A histidine near the end of the chain, just past two glycines and an isoleucine, is the landmark of our site. It belongs to the target, a polymer-forming cytoskeletal protein from Akkermansia. Every structure and binding outcome here is predicted by computation, and none is measured.

The target's sequence: MPVTAVSARCSHCSAYIKLDDITLHSRTHRTKVQTCGCVTVQANADLKGLHIECRDLILNGKASGDLLCSGICKIKADQHISGTLRARRLTVEKKTAVLVTGGVHVENAWIQGTLEGALTAEGTVTIHRHAKFLGDITARRLVIEEGGIHQGSLTRLS

The starting minibinder, 68 residues long: MSNIYRKRPTKKVKDKDGKEVKVPEVKNAETGKPYPVKIVSAKYDEDGNVIEFEALIPTGFIITFKYQ

Co-folded model of the target and the binder:
Amino acid sequence: MPVTAVSARCSHCSAYIKLDDITLHSRTHRTKVQTCGCVTVQANADLKGLHIECRDLILNGKASGDLLCSGICKIKADQHISGTLRARRLTVEKKTAVLVTGGVHVENAWIQGTLEGALTAEGTVTIHRHAKFLGDITARRLVIEEGGIHQGSLTRLS
Amino acid sequence: MSNIYRKRPTKKVKDKDGKEVKVPEVKNAETGKPYPVKIVSAKYDEDGNVIEFEALIPTGFIITFKYQ
């Protein structure tokens, strides 16, 4: 297998960007994180004022700010995200409660817990069994599984 | 105005052509009262149990409800 490069020039900002996966800890002080890899926020972290640009984002702990993923975002802990959340595929796990105040922009979303905010999906939003979405949805399709709840407006993306 | 869609136990109803279909009643979660929808289509398993259906809500959006 080829050795993965640890840095490369970003075509968008002309700066070196790490290609490796990054783990953010409770002791992390930096607020700007850019990588073409996966960012994982540890369970005991509670980080604010972040600007993250990454491929994939795994939130085992709390992270707030602008969280911008080109790939997968998985939220596994309660969140109050004060900025914008962007991802291609968003998953909100069971028994988590997530509030996003700056807007959520995805291709597809799978809500297995509770999500509150303004959600725009270019594809399908799926509200799983007993899951809840509070707020406005603009989406191409909405699927609601048994016991799922949506409270708010629903607008079709044409 | 908030719209809440909840799934309840199924009942047999008839579609436009008089065919019996088994779909859940769609309810407003805030009031508990039936939410007016038009059943567009339904899919069934081998035993005749509904596994999903499409419901048209008053705003013109079609929502897919799945049992699995």
């Amino acid at each position: 297998m080829p050795v993965t490069a640890v840095s490369a020039r970003c075509s968008h900002c002309s700066a070196y960007i790490k290609l490796d996966d990054i783990t953010l800890h409770s002791r992390t002080h930096r607020t700007k994180v850019q990588t073409c890899g996966c960012v994982t926020v540890q369970a005991n972290a509670d980080l604010k004022g972040l600007h993250i640009e990454c491929r994939d984002l795994i939130l085992n702990g709390k992270a707030s700010g602008d969280l911008l993923c080109s790939g997968i975002c998985k939220i596994k802990a309660d969140q109050h995200i004060s900025g914008t959340l962007r991802a291609r595929r968003l998953t909100v796990e069971k028994k988590t409660a997530v509030l996003v105040t700056g807007g959520v922009h995805v291709e597809n979303a799978w809500i297995q817990g509770t999500l509150e905010g303004a959600l725009t999906a270019e594809g399908t939003v799926t509200i799983h069994r007993h899951a809840k979405f509070l707020g406005d949805i603009t989406a191409r399709r909405l699927v609601i599984e048994e016991g799922g709840i949506h409270q708010g407006s629903l607008t079709r993306l044409s | 105005m908030s719209n809440i869609y909840r799934k309840r136990p199924t009942k047999k109803v008839k579609d436009k052509d008089g065919k019996e279909v088994k779909v859940p009643e769609v309810k407003n979660a805030e009031t508990g009262k039936p939410y007016p929808v038009k059943i567009v289509s339904a899919k069934y398993d081998e035993d005749g149990n509904v596994i999903e259906f499409e419901a048209l809500i008053p705003t013109g959006f079609i929502i897919t409800f799945k049992y699995q």

Positions up to 68 are the binder's, and every target residue we discuss is numbered above 130. At the start, binder T64 and K66 form backbone hydrogen bonds along target L142, I144 and E146, while F61, I63 and F65 cover hydrophobic side chains nearby. Binder N3 and I4 bond to the backbone of target G152 and H150. Each candidate is made from the incumbent, the best design so far, and judged against it.

Problem. Suppose Y5→F and F65→L are present. Is the binder predicted to become a poorer one?

Solution. Yes, a poorer one, so the starting design stays. In it, Y5 only grazes target G148, I149 and H150, and F65 rests on I144. The candidate removes a hydroxyl at one position and a ring at the other. It cannot be placed reliably on the target, and we cannot say which loss matters.

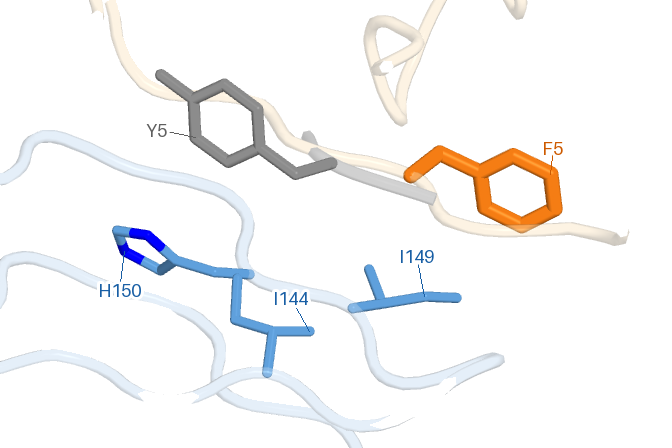
Y5→F near target I144, I149 and H150, with the old side chain gray, the new one orange and the target's residues blue. Here and below, any dashes link polar atoms that lie close in one sampled model; the text follows the consensus of the predictions, so the two can differ.

Problem. Are K7→N and K66→R together expected to enhance affinity or reduce it?

Solution. They are expected to enhance it, and this candidate becomes the incumbent. K7 has no lasting contact, whereas the shorter N7 hydrogen-bonds to the backbone of target I144, lies against E145 and E146, and pairs backbones with G147. R66 keeps the lysine's backbone bonds and its contact with V143, though here not with E145. The asparagine is the tempting explanation, but the changes arrive together.

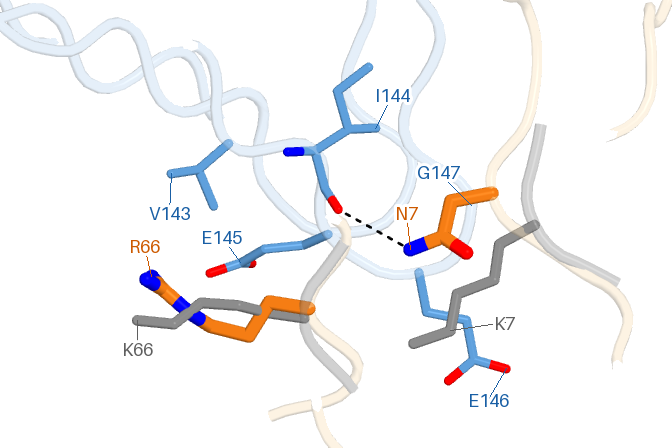
K66→R and K7→N beside target V143 through G147.

Problem. If E25→D is adopted, is it worth keeping for binding purposes?

Solution. Yes, predicted binding improves, and we carry it forward. This loop residue keeps its negative charge and shortens by one carbon. Neither version holds a steady contact with the target, so the contacts leave the gain unexplained.

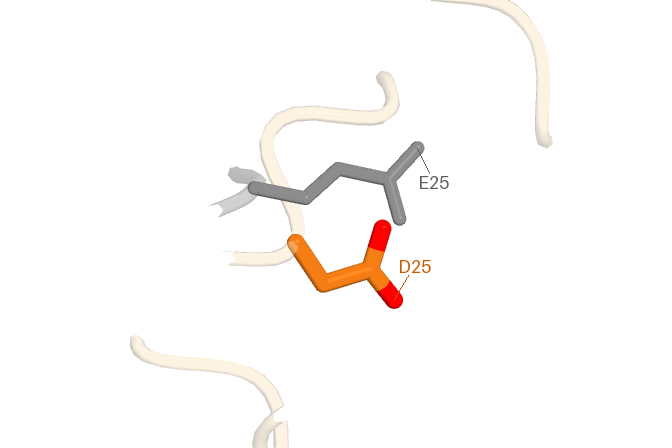
E25→D, with no target residue close enough to draw.

Problem. Would Y5→T with T59→V disrupt binding?

Solution. Yes, modelled binding is severely disrupted, and both are dropped. In the incumbent, Y5 now lies against target H150 and pairs with its backbone, while loop residue T59 just brushes L154. The candidate finds no dependable placement. Losing the ring against the histidine is a plausible cause, but T59→V may share the blame.

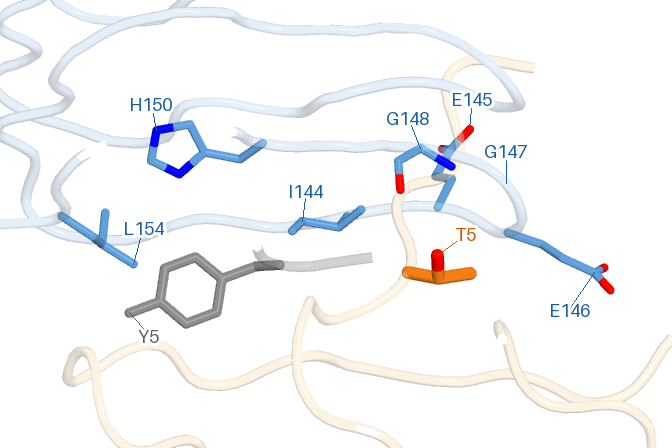
Y5→T laid onto the earlier design's pose, near target residues including I144, H150 and L154.

Problem. Would ordering K22→W give us a better binder than we have now?

Solution. Yes, a far better one by prediction, and it is the new incumbent. A flexible, charged side chain on the binder's third strand becomes a large aromatic one, yet neither makes steady contact with the target. An effect on the binder's own fold is possible, though the contacts cannot show it.

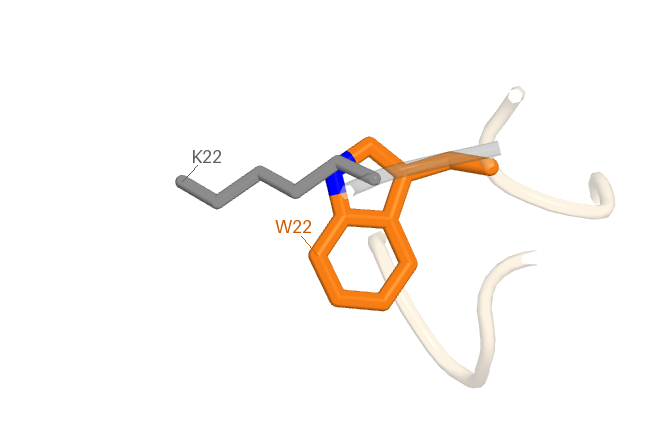
K22→W, with the old binder laid onto the new pose and no target residue near enough to draw.

Problem. Is N3→D deleterious to binding?

Solution. Yes, it is predicted to be highly deleterious, so N3 stays. The asparagine pairs backbones with target G152. The aspartate has no stable contact, and the binder sits differently on the target. Since the two side chains are nearly the same shape, the new negative charge or the lost amide is the likely cause.

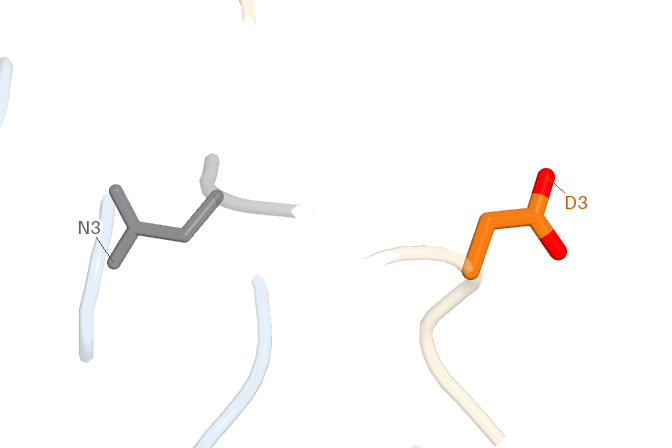
N3→D, with the old binder laid onto the new pose and no target residue within drawing range.

Problem. Suppose R8→K is present. Does the binder become a poorer one?

Solution. Yes, a much poorer one in the prediction, and we keep R8. Both residues are positive, and neither engages the target steadily from this loop. The contacts offer no explanation, which reminds us that a conservative change need not be harmless.

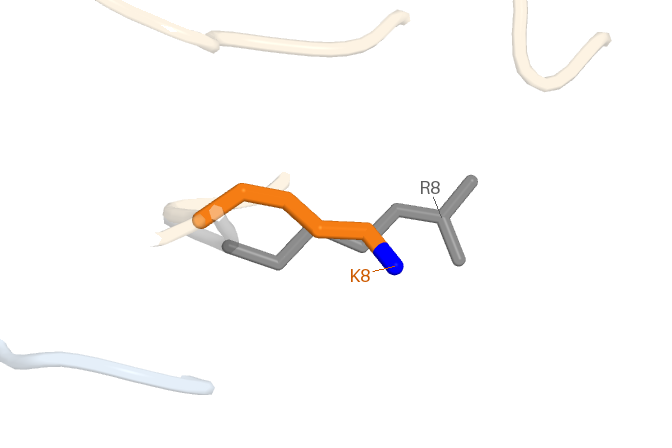
R8→K, with no target residue close enough to show.

Problem. Is S2→N expected to enhance affinity or reduce it?

Solution. It is expected to reduce it sharply, and the incumbent stands. S2 sits against target G152, while the larger N2 only skims G152 and S153. The binder shifts, separating Y5 from target L154 and F61 from target R141. Perhaps this close approach to a glycine suits a small side chain.

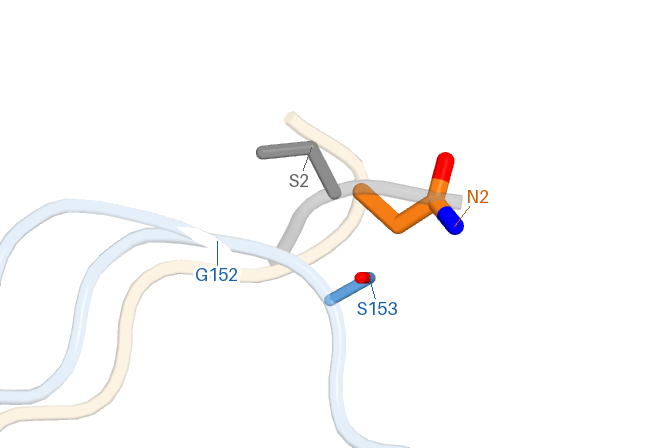
S2→N beside target G152 and S153.

Problem. If F61→D is adopted, is it worth keeping?

Solution. No, computed binding declines steeply. The F61 ring spreads across target R141, L142, L154, T155 and R156, whereas aspartate reaches only L154. Elsewhere Y5 trades L154 for I144 and gains a hydrogen bond to H150, and R6 meets G147, without rescuing the candidate. Leucines and the carbon stems of arginines apparently suit a broad nonpolar ring better than a small acid, despite the positive charges nearby.

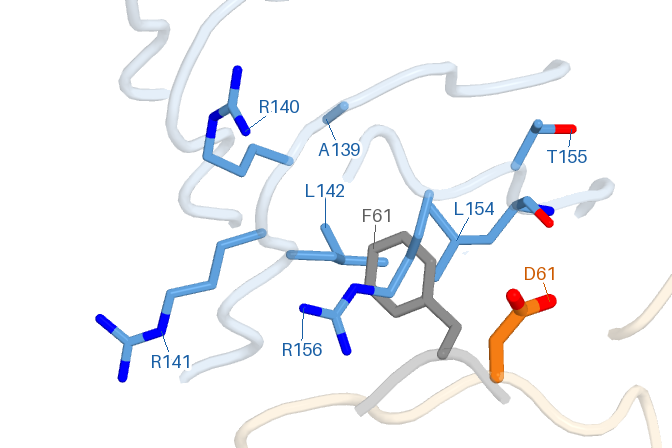
F61→D among target A139 through L142 and L154 through R156.

Problem. Would F61→N disrupt binding?

Solution. Yes, predicted binding is badly disrupted, and F61 remains. With asparagine replacing the ring on the patch around target L142 and L154, the binder has no trustworthy pose. Asparagine is neutral, so charge alone is unlikely to explain the aspartate result. Lost hydrophobic surface fits both.

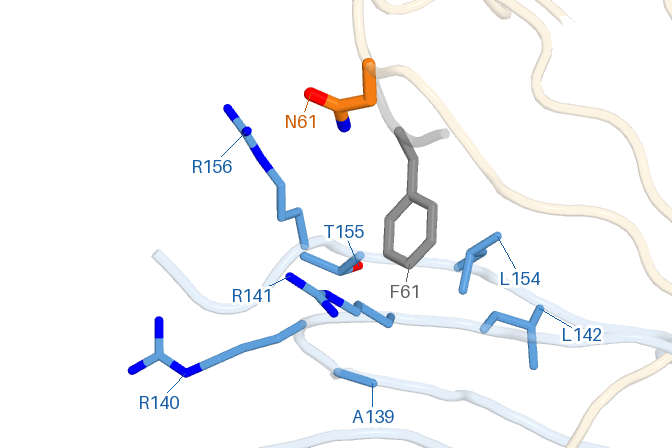
F61→N laid onto the earlier design's pose, among target residues including R141, L142, L154 and R156.

Problem. Would ordering I4→M with F61→R give us a better binder?

Solution. No, a far worse one is predicted, and neither change is kept. The incumbent's I4 leans on target Q151 and its F61 lies against R141 and R156, but the candidate's placement is too uncertain to read. Another arginine could be repelled there, although we cannot separate its effect from the methionine's.

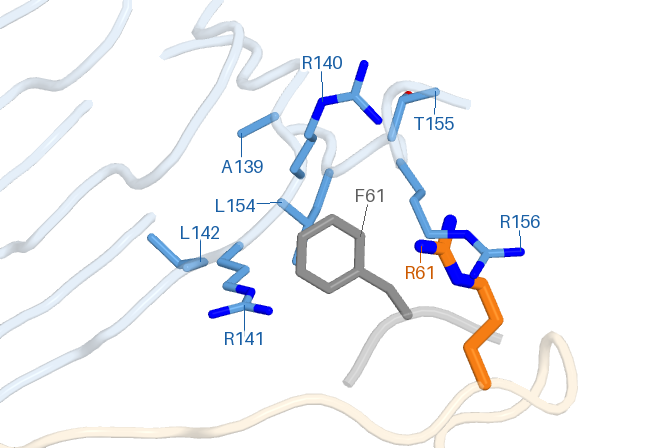
F61→R laid onto the earlier design's pose, near target residues including R141, L154 and R156.

Problem. Is R66→M deleterious to binding?

Solution. Yes, strongly so in the prediction, and R66 is retained. Methionine makes the same contacts, touching target V143 and E145 and pairing with the backbone of I144 and E146, so these do not explain the drop. We may infer that a positive charge is useful beside those glutamates.

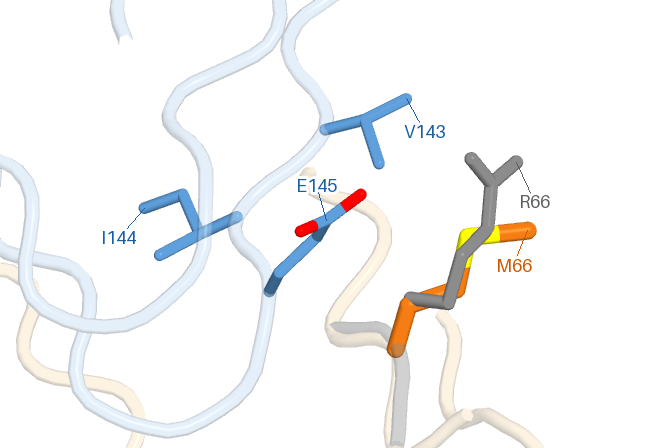
R66→M beside target V143, I144 and E145.

Problem. Suppose F65→D is present. Do we have a poorer binder?

Solution. Yes, it is modelled as far poorer, and we discard it. F65 covers target I144, while the aspartate candidate settles into no reliable pose. A charge against an isoleucine would give up water without gaining a partner, which probably accounts for the result.

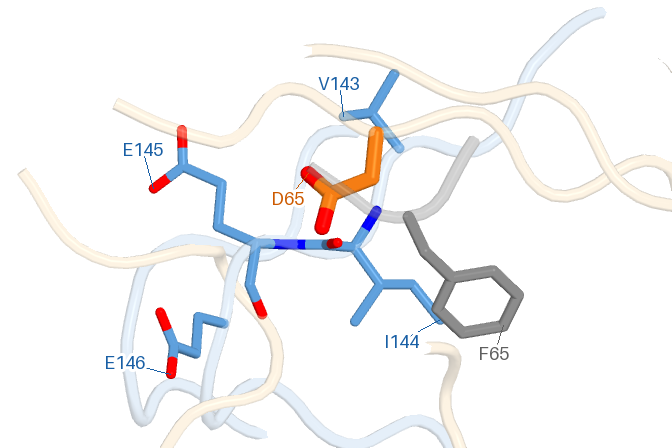
F65→D laid onto the earlier design's pose, beside target V143 through E146.

Problem. Are Y5→F and F61→L together expected to enhance affinity or reduce it?

Solution. They are expected to reduce it greatly, so the incumbent holds. F5 preserves the tyrosine's contacts with target H150 but touches I144 in place of L154. L61 still meets L154 and R156 but lets go of R141, L142 and T155. Binder P9 gains E146, while N7 loses part of its hold on I144 through E146. Leucine may be too small for the patch, though neither change is tested alone.

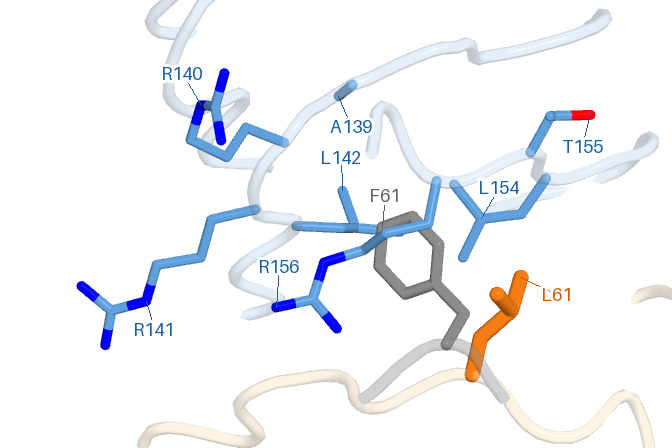
F61→L among target A139 through L142 and L154 through R156.

Problem. If M1→Q and N7→F are adopted, are they worth keeping?

Solution. No, predicted binding falls a long way. Position 1 hardly reaches the target with either side chain. The incumbent's N7, however, hydrogen-bonds to the backbone of target I144 and E145, nestles against I144 through E146, and pairs backbones with G147 and G148. F7 merely rests on I144. Y5 also loses L154 and its backbone bond to H150, and R66 loses E145.

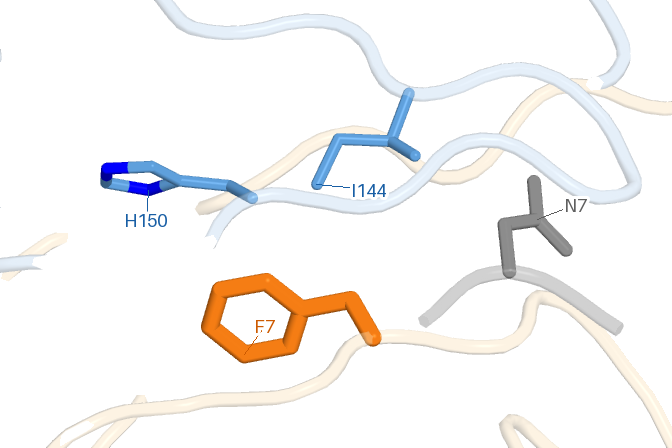
N7→F near target I144 and H150, with the old binder laid onto the new pose.

Problem. Would N7→F alone disrupt binding?

Solution. Yes, modelled binding is heavily disrupted even without M1→Q, and N7 stays. Again F7 touches only target I144, and the asparagine's hydrogen bonds vanish. Y5 comes off H150, N3 moves its backbone bond from G152 to S153, and R6 picks up Q151. This bend in the target seems to need a hydrogen-bonding partner, which a phenyl ring cannot be.

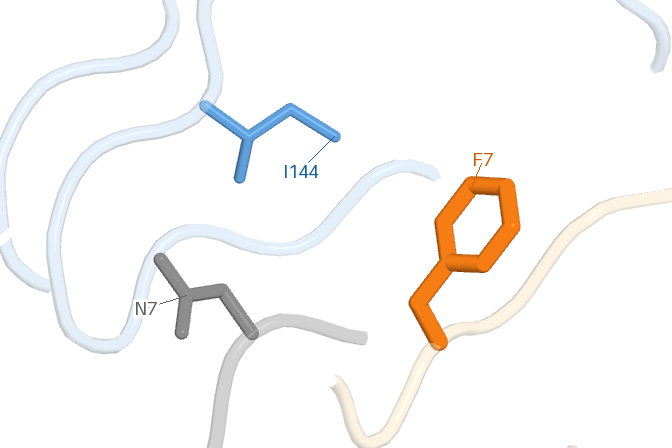
N7→F beside target I144, with the old binder laid onto the new pose.

Problem. Would ordering N7→R give us a better binder?

Solution. No, the prediction is a much worse binder, and we set it aside. Of the asparagine's network, only the backbone pairing with target G147 survives. Y5 also stops resting on H150, and R6 on I149. Arginine can donate hydrogen bonds, so polarity seems insufficient. Length probably matters too, in keeping with the original lysine's lack of steady contact.

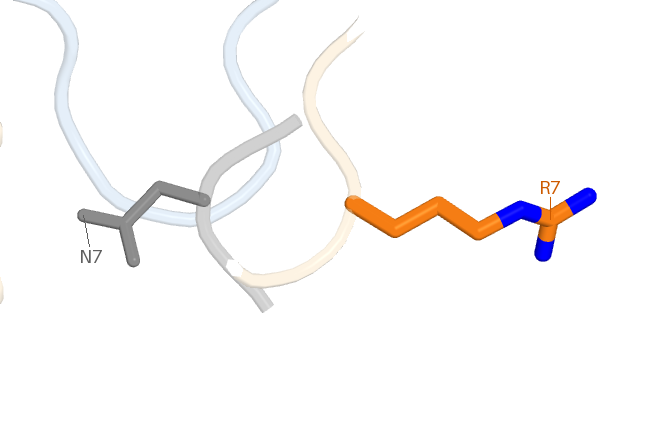
N7→R, with the old binder laid onto the new pose and no target residue close enough to draw.

Problem. Is N3→K with F65→W deleterious to binding?

Solution. Yes, the pair is computed to be very deleterious, and neither is kept. K3 loses the backbone bond to target G152 and only grazes that residue and Q151. W65 lies on I144 as phenylalanine does, while Y5 loses L154. The contacts cast suspicion on position 3, but the tryptophan's bulk could also contribute.

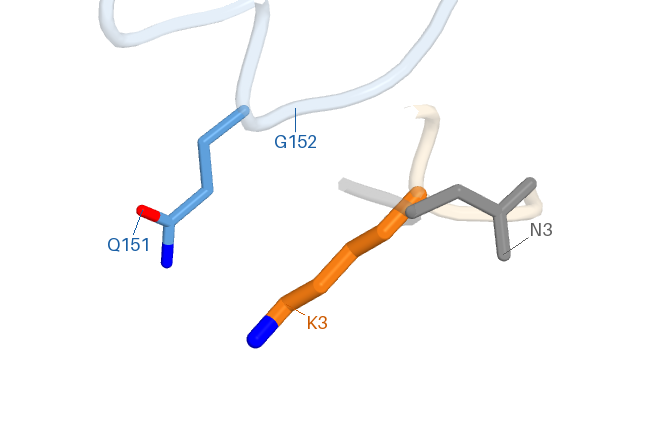
N3→K beside target Q151 and G152.

Problem. Suppose T10→A and K27→R are present. Does the binder become a poorer one?

Solution. No, it is predicted to be a better one, and both changes are kept. Neither position, one in a loop and one on the fourth strand, steadily touches the target before or after. Elsewhere Y5 gains target I144 and a hydrogen bond to H150, and R6 meets G147, while Y5 loses L154, N7 loses E146 and F61 loses L142. The benefit appears indirect and cannot be assigned to either change.

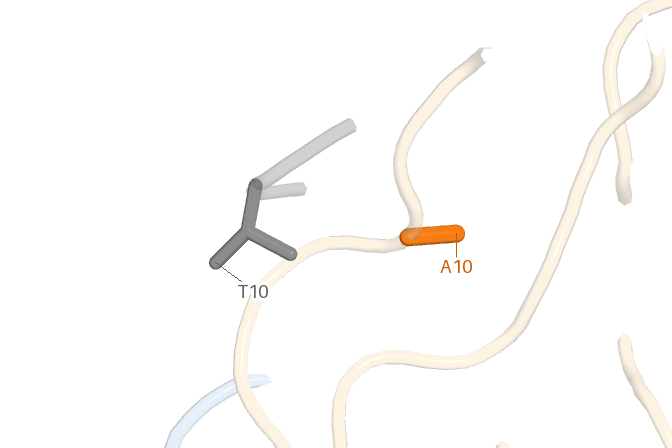
T10→A, with the old binder laid onto the new pose and no target residue near enough to show.

That candidate is the best overall. It carries K7→N, T10→A, K22→W, E25→D, K27→R and K66→R, and is predicted to bind far better than the start, with a confidently modelled interface.

Its sequence: MSNIYRNRPAKKVKDKDGKEVWVPDVRNAETGKPYPVKIVSAKYDEDGNVIEFEALIPTGFIITFRYQ

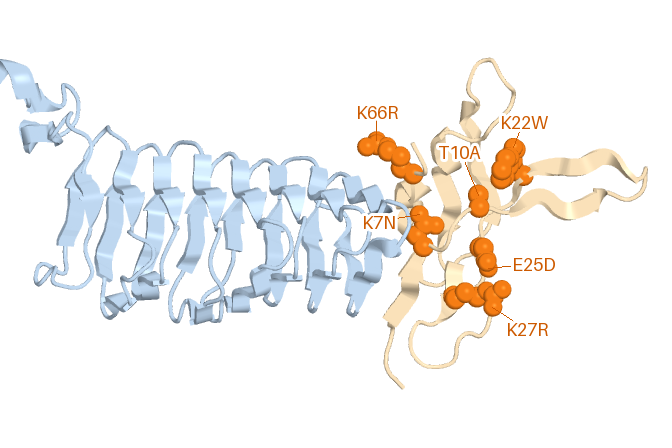
The whole final complex, with the target pale blue, the binder pale orange and the side chains that differ from the start as orange spheres.

What, then, does this target want from a binder? The predictions favor backbone pairing along two stretches: binder T64 and R66 with target L142, I144 and E146, and binder N3, Y5 and N7 with target G152, H150, G147 and G148. They favor a short amide at position 7, able to bond to the backbone of target I144 and E145, over a ring or a long positive side chain. Tyrosine at position 5 lies against our landmark H150, although its replacements are only tested alongside other changes.

The predictions also favor nonpolar cover for target L142, I144 and L154, supplied by phenylalanines at 61 and 65 with I63 between them. Arginine is preferred to methionine at 66, near the target's glutamates, even though target R141 is also close. The changes to avoid are small polar residues at 61, an acid at 65 or 3, and even the modest S2→N and R8→K. Finally, the predictions favor W22, D25 and the pair A10 and R27, none of which steadily touches the target, so positions outside the interface deserve testing too.